Mutating a nanobody against Candida glabrata SSU72

SSU72 from Candida glabrata is a phosphatase that acts on the C-terminal domain of RNA polymerase II. The site in question consists mostly of loops, flanked by helices and strands, and mixes charged and hydrophobic side chains.

Target sequence: MDQKQALKFCTVCASNNNRSMESHRILQEAGYEVSSYGTGSAVRLPGLSFDKPNVYPFGTPYNDIYNDLLSQSAERYKANGLLQMLDRNRRLKKAPEKWQEGTKTFDFVFTCEERCFDAVCEDLMNRGGRLNKIVHVINIDIRDDNENAKIGGRAILELANMLNEKVSECEQNDTLFEDCILDILTKWQEAHPQLPCLYAPSYY

Starting nanobody: QLQLVESGGGLVQAGGSMRLSCAASGSGDDDVMGWHRQAPGKQRELVAAIDDDDPILDDSVKGRFTISRDNTKNTVYLQMNSLKVEDTAVYYCARTNDAFSFEPYWGQGTQVTVSS

Co-folded model of the target and the binder:
């Protein structure tokens, strides 16, 4: 079993339900150390009518959300994929977690849309940079549906592999990884022109 | 980045009509779009929403308001007829993805004032 030690990865979307969790699953299966978060106002899921969403506070266990949706309509929530998504999530961790309340530090943070990217960068700036530890925030625009979460997660894995390999090379050659990141992102973007990418370094 | 631009608000006499428009930038074939309103001192409330061509209207506006969508322009319309003073509010366009994450995008709002 390959272990991708040293680098700490993080995935972020709005509710910590789909895009961040599929990417979490894929990176974790590849042996990486991964955490995941949401930046939204609450954990929001479709309901039985399009005007009445299911809304939960962050920290509500995925299992409790699963059982709540099951009790509402097993058939409807199986048909639209929500029960399957929550079953995947509860096997990976207990509950959706809010980015702004987290205290862990990461080497790379992948966000899945621009408002998540902005929220992460703003929060890191507000923390004040007291540790003087660089974190690379990388946004990859991923539409929030089942197929696009899979496509985005595989593309994130490819990028994580490229980043991990380059970090190892830089350590071996006694060079600064920070000087290499834009070249890696450029190469990755050329291979994935359908997935727009934003980048900002930030500091803990 | 998705942006929602509302237009068409203003001042109108009770019994009159007004049409609001909301143009969305970016792609979103599966999105639910709609209108919410917020009167002073009250919570924002749903007025109307549309999924493809399937509308829902709040009971307080049924028979007076109509929601429609032009998918070729990514634009949703709220036709407001027989306006009442209690319809006075800031009207916000909203867009949500009908998939796994349901965090709404909001417009900046447009004021509708109905005078008696």

All structures and outcomes here were computed, with no assay behind them. Numbering is sequential along each chain and follows no antibody scheme. Mutations were always in the nanobody, each set made on the current lead, initially the starting design.

The first mutant combined Pro55Leu in CDR2 with Asp98Thr in CDR3, where neither original residue had a steady target contact. The pair seemed to hurt predicted binding. No reliable pose emerged, so contacts could not explain the loss.

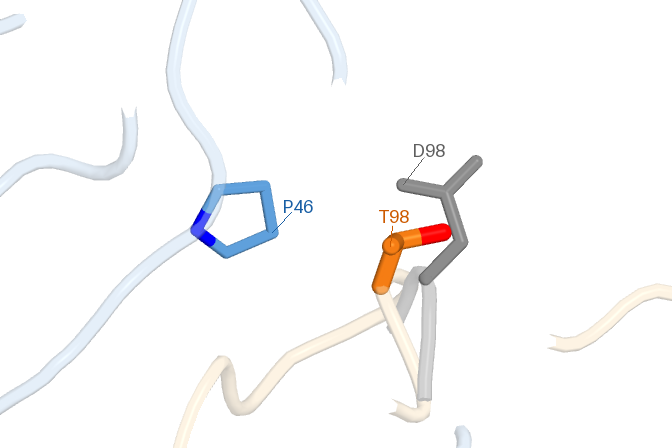
Asp98Thr near target Pro46, with the old side chain gray, the new one orange and the target blue. In every panel, a dashed line is a polar contact in that particular model; only those that persist from model to model count as bonds in the text.

Next came Ile56Phe in CDR2, with Ala99Asn and Phe102Gln in CDR3. Ile56 had rested on target Phe50 and Asp51, Ala99 had only grazed the surface, and Phe102 had covered target Arg44, Leu45, Pro46 and Pro53. This mutant likely ranked alongside the current lead in predicted binding. Phe56 and Gln102 kept the same partners, perhaps explaining the tie, while Asn99 met target Asp145.

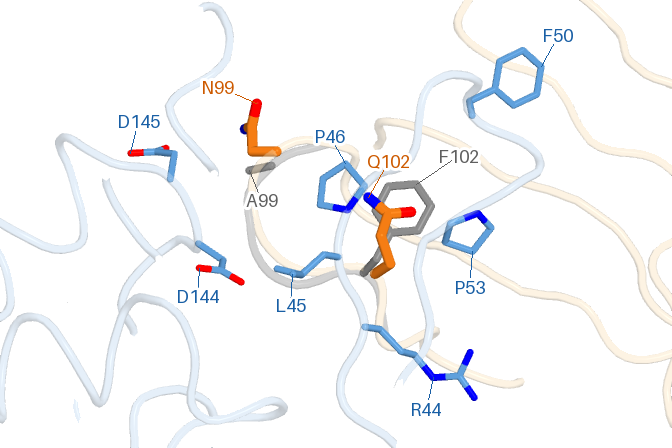
Phe102Gln and Ala99Asn with target Arg44, Pro46, Pro53 and Asp145.

Ser101Asp, Phe102Tyr and Pro104Ile all fell in CDR3, where Ser101 had touched target Asp144, Phe102 the Pro46 patch, and Pro104 target Arg44 and Arg115. Together they appeared to boost predicted binding and were carried forward. Asp101 formed a salt bridge with target Arg19 and hydrogen bonds to Ala14 and Ser15, despite nearby acidic residues. Tyr102 hydrogen-bonded to the target backbone at Arg44 and Phe50, and Ile104 lay against target Asp51 and Pro53. The added polar anchoring plausibly helped, though no mutation was isolated.

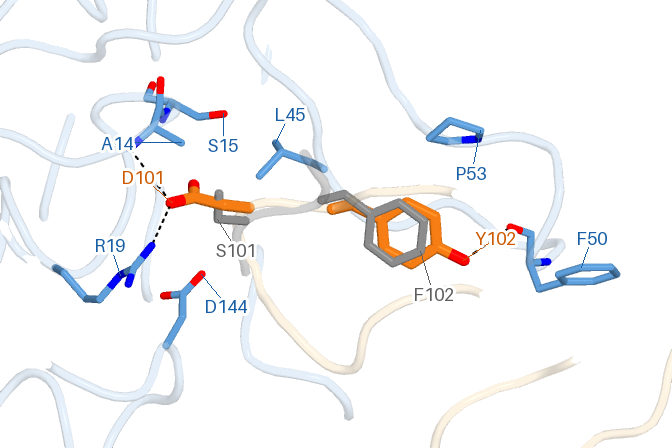
Ser101Asp and Phe102Tyr with target Ala14, Ser15, Arg19 and Phe50.

Val32Ser in CDR1 was tried with Tyr102Val and Glu103Tyr. Val32 and Tyr102 had both touched target Phe50, and Glu103 had formed a salt bridge with target Arg115. The set seemed to weaken modelled binding. Ser32 still met Phe50, but Val102 no longer did, and Tyr103 lay against Arg115 without pairing charges. Losing the reach of Tyr102 or the salt bridge may have been responsible.

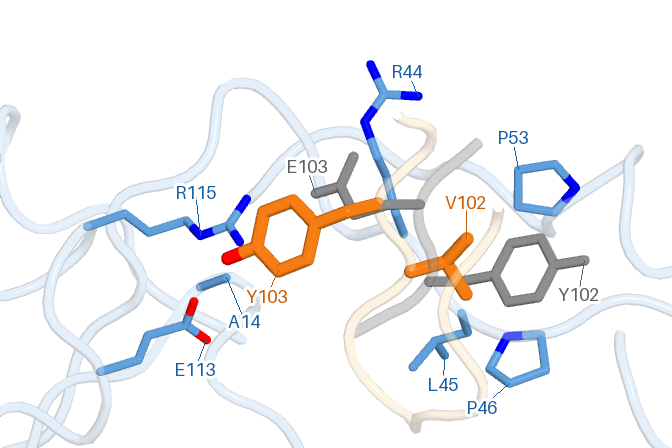
Tyr102Val and Glu103Tyr with target Arg44, Pro46, Glu113 and Arg115.

Ala99Asn, Asp101Asn and Ile104Val altered residues touching target Asp144, Arg19 and Pro53, respectively. With these, the nanobody was predicted to rank far below the current lead. It could not be placed with confidence. Removing the charge that paired with Arg19 was a reasonable suspect, but an unproven one.

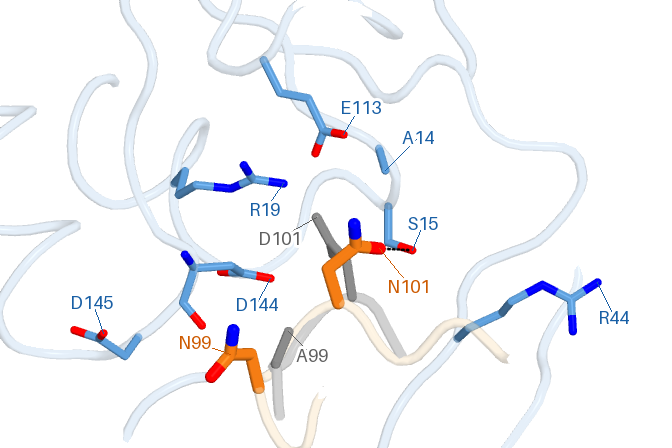
Asp101Asn and Ala99Asn with target Ser15, Arg19 and Asp144.

Ala99Thr and Glu103Gln replaced the alanine against target Asp144 and the glutamate paired with target Arg115. They appeared to compromise computed binding. Both new side chains hydrogen-bonded to those same partners, but the Arg115 salt bridge went, as did the bonds from binder Asp101 to the target backbone at Ala14 and Ser15. The gains apparently did not cover the losses.

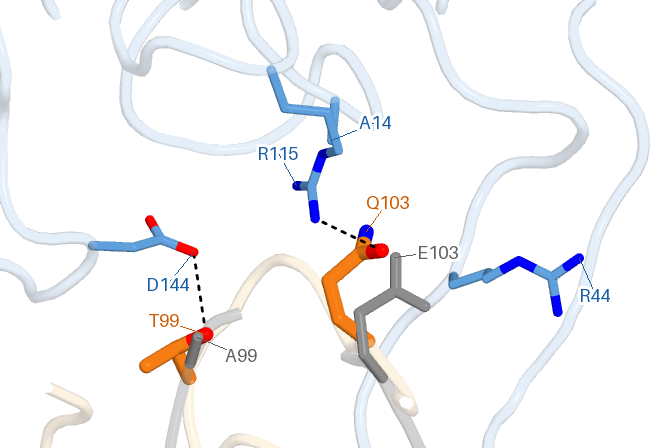
Ala99Thr and Glu103Gln with target Arg115 and Asp144.

Phe100Met, Asp101Glu and Glu103Tyr followed. In CDR3, Phe100 had nestled against target Asn18, Leu82, Met85, Asp144 and Asp145, while the two acids had paired with target Arg19 and Arg115. The combination seemed to hurt predicted binding. Glu101 kept its salt bridge, but Tyr103 could form none, and Met100 lost Leu82 and Met85. Either loss could have mattered.

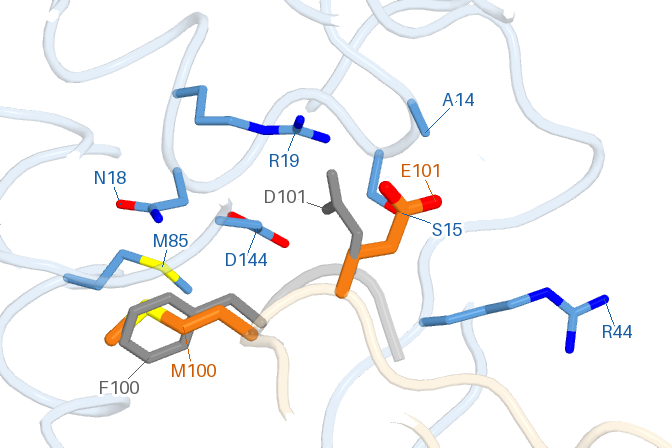
Phe100Met and Asp101Glu with target Asn18, Arg19, Met85 and Asp144.

Another mutant joined Phe100Met to Ala99Leu and Ile104Thr, at positions that had touched target Leu82, Asp144 and Pro53, respectively. It likely ranked below the current lead in modelled binding. Met100 reached Met85 but again missed Leu82, Leu99 shifted to target Asp145, and Thr104 left Pro53 for a backbone hydrogen bond to target Arg115. Poorer hydrophobic packing was a possible cause.

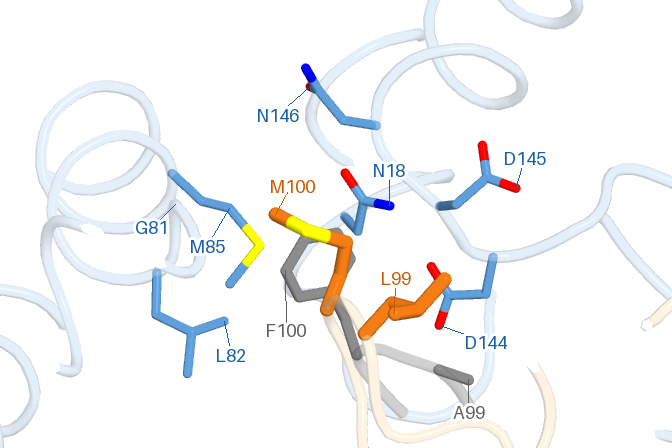
Phe100Met and Ala99Leu with target Leu82, Met85 and Asp145.

Asp98Val and Phe100Pro changed an aspartate that skimmed target Asp144 and the ring lying on target Leu82 and Met85. They appeared to compromise predicted binding severely. Without a trustworthy pose, the structural cause remained unclear.

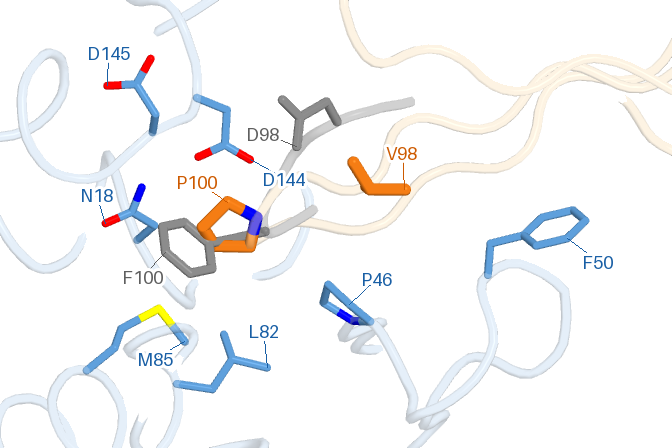
Phe100Pro and Asp98Val with target Pro46, Leu82, Met85 and Asp144.

Ala99Thr, Phe100Pro and Glu103Gln were then combined, at the contacts with target Asp144, Leu82 and Arg115. The trio seemed to help predicted binding and became the current lead. Pro100 kept Leu82 and Met85, and its backbone accepted a hydrogen bond from target Asn17. Thr99 bonded to Asp144, and Gln103 to target Glu113 and Arg115. Since the other two mutations had lost ground on their own, proline made the difference here, perhaps by restraining the loop. Its poor showing with Asp98Val suggested that the benefit depended on its neighbours.

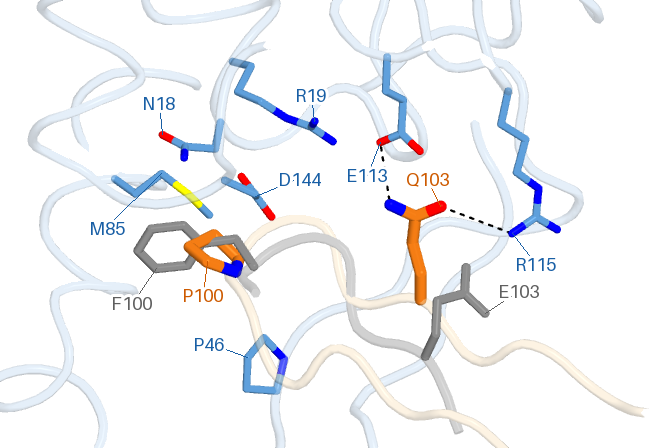
Phe100Pro and Glu103Gln with target Asn18, Met85, Glu113 and Arg115.

Asp30Ser in CDR1 was paired with Asp98Val. Asp30 had formed a salt bridge with target Arg143, and Asp98 now lay on target Pro46 and Phe50. The mutant was predicted to rank about level with the current lead and was not kept. Ser30 scarcely reached Arg143 and Val98 preserved the packing, so neither charge looked essential in this setting.

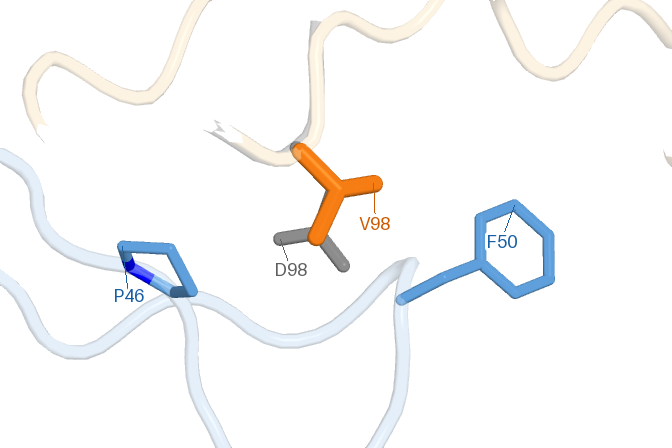
Asp98Val with target Pro46 and Phe50.

Asp51Gln and Asp53Gly replaced two acids in the nanobody's CDR2, neither in steady contact with the target. They appeared to boost computed binding slightly and were retained. The new residues made no steady contact either, leaving the small gain unexplained.

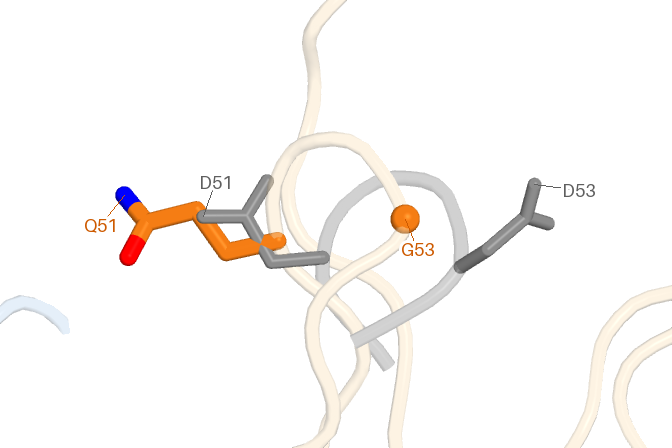
Asp51Gln and Asp53Gly, with no target residue close enough to draw.

Val32Ile, Thr99Gly and Pro100Met changed the packing against target Phe50 and the residues hydrogen-bonded to target Asp144 and Asn17. They seemed to hurt predicted binding badly. Ile32 stayed on Phe50, but binder Leu46 and Thr96 came off it, and Gly99 lost the threonine's hydrogen bond. Met100 made broad contacts, including target Leu82, yet lacked the Asn17 bond. A more flexible loop may have outweighed that packing.

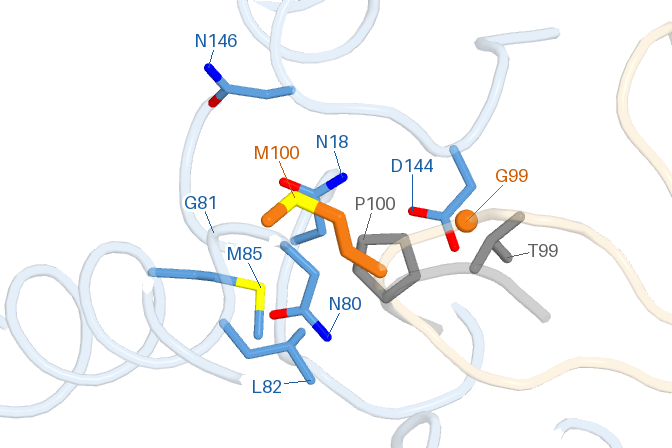
Pro100Met and Thr99Gly with target Asn18, Leu82, Met85 and Asp144.

Thr99Gly, Pro100Gly and Asp101Glu altered the stretch engaging target Asp144, Leu82, Met85 and Arg19. This mutant likely ranked far below the current lead in modelled binding. Glu101 kept the salt bridge and both glycines made backbone hydrogen bonds, but position 100 lost its hydrophobic contacts. Adjacent glycines probably also made the loop costlier to order.

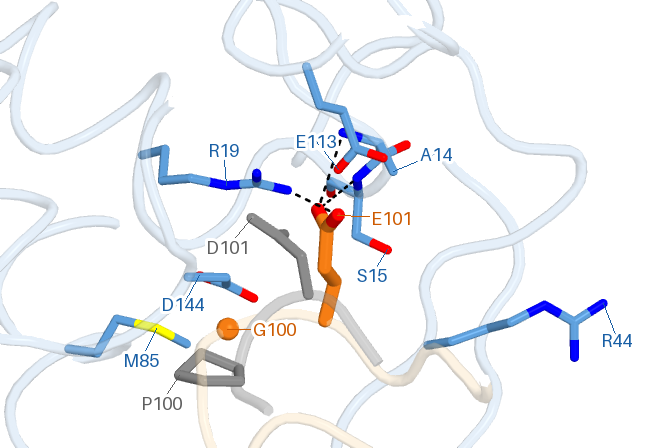
Asp101Glu and Pro100Gly with target Ala14, Arg19, Met85 and Asp144.

Asp30Ser and Asp54Ser replaced a CDR1 acid that by now only brushed target Arg143 and a CDR2 acid with no steady partner. They appeared neutral for predicted binding and were not kept. Neither serine engaged the target, while binder Asp29 paired with Arg143, consistent with an adaptable edge of the interface.

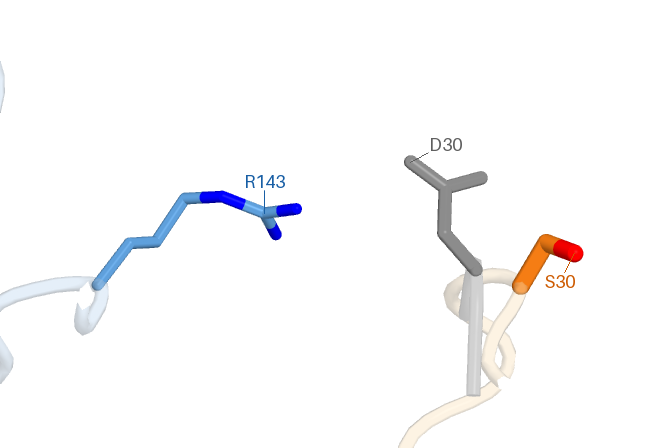
Asp30Ser with target Arg143.

The best design therefore carried Asp51Gln, Asp53Gly, Ala99Thr, Phe100Pro, Ser101Asp, Phe102Tyr, Glu103Gln and Pro104Ile. Its predicted binding ranked far above that of the starting nanobody, with moderate confidence in the modelled interface.

Final sequence: QLQLVESGGGLVQAGGSMRLSCAASGSGDDDVMGWHRQAPGKQRELVAAIQDGDPILDDSVKGRFTISRDNTKNTVYLQMNSLKVEDTAVYYCARTNDTPDYQIYWGQGTQVTVSS

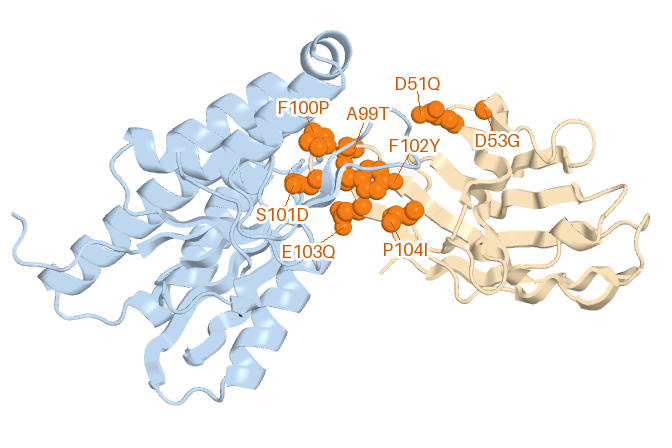
The final complex, with the target pale blue, the nanobody pale orange and the mutated side chains as orange spheres.

The predictions favored an interface carried by binder positions 99 to 103: threonine at 99 to hydrogen-bond with target Asp144, proline at 100 against target Leu82 and Met85, aspartate at 101 for target Arg19, tyrosine at 102 reaching from target Arg44 to Phe50, and glutamine at 103 linking target Glu113 and Arg115. Binder Val32, Leu46, Ala49 and Ile56 added hydrophobic packing around Phe50. These preferences emerged in combination, and Thr99, Pro100 and Gln103 in particular were favored only as a set.

Several acids in CDR1 and CDR2 looked dispensable. The combinations to avoid, by these predictions, were those that put glycine at 99 or 100, methionine at 100, asparagine or glutamate at 101, or valine at 102, although none of those mutations was tested alone.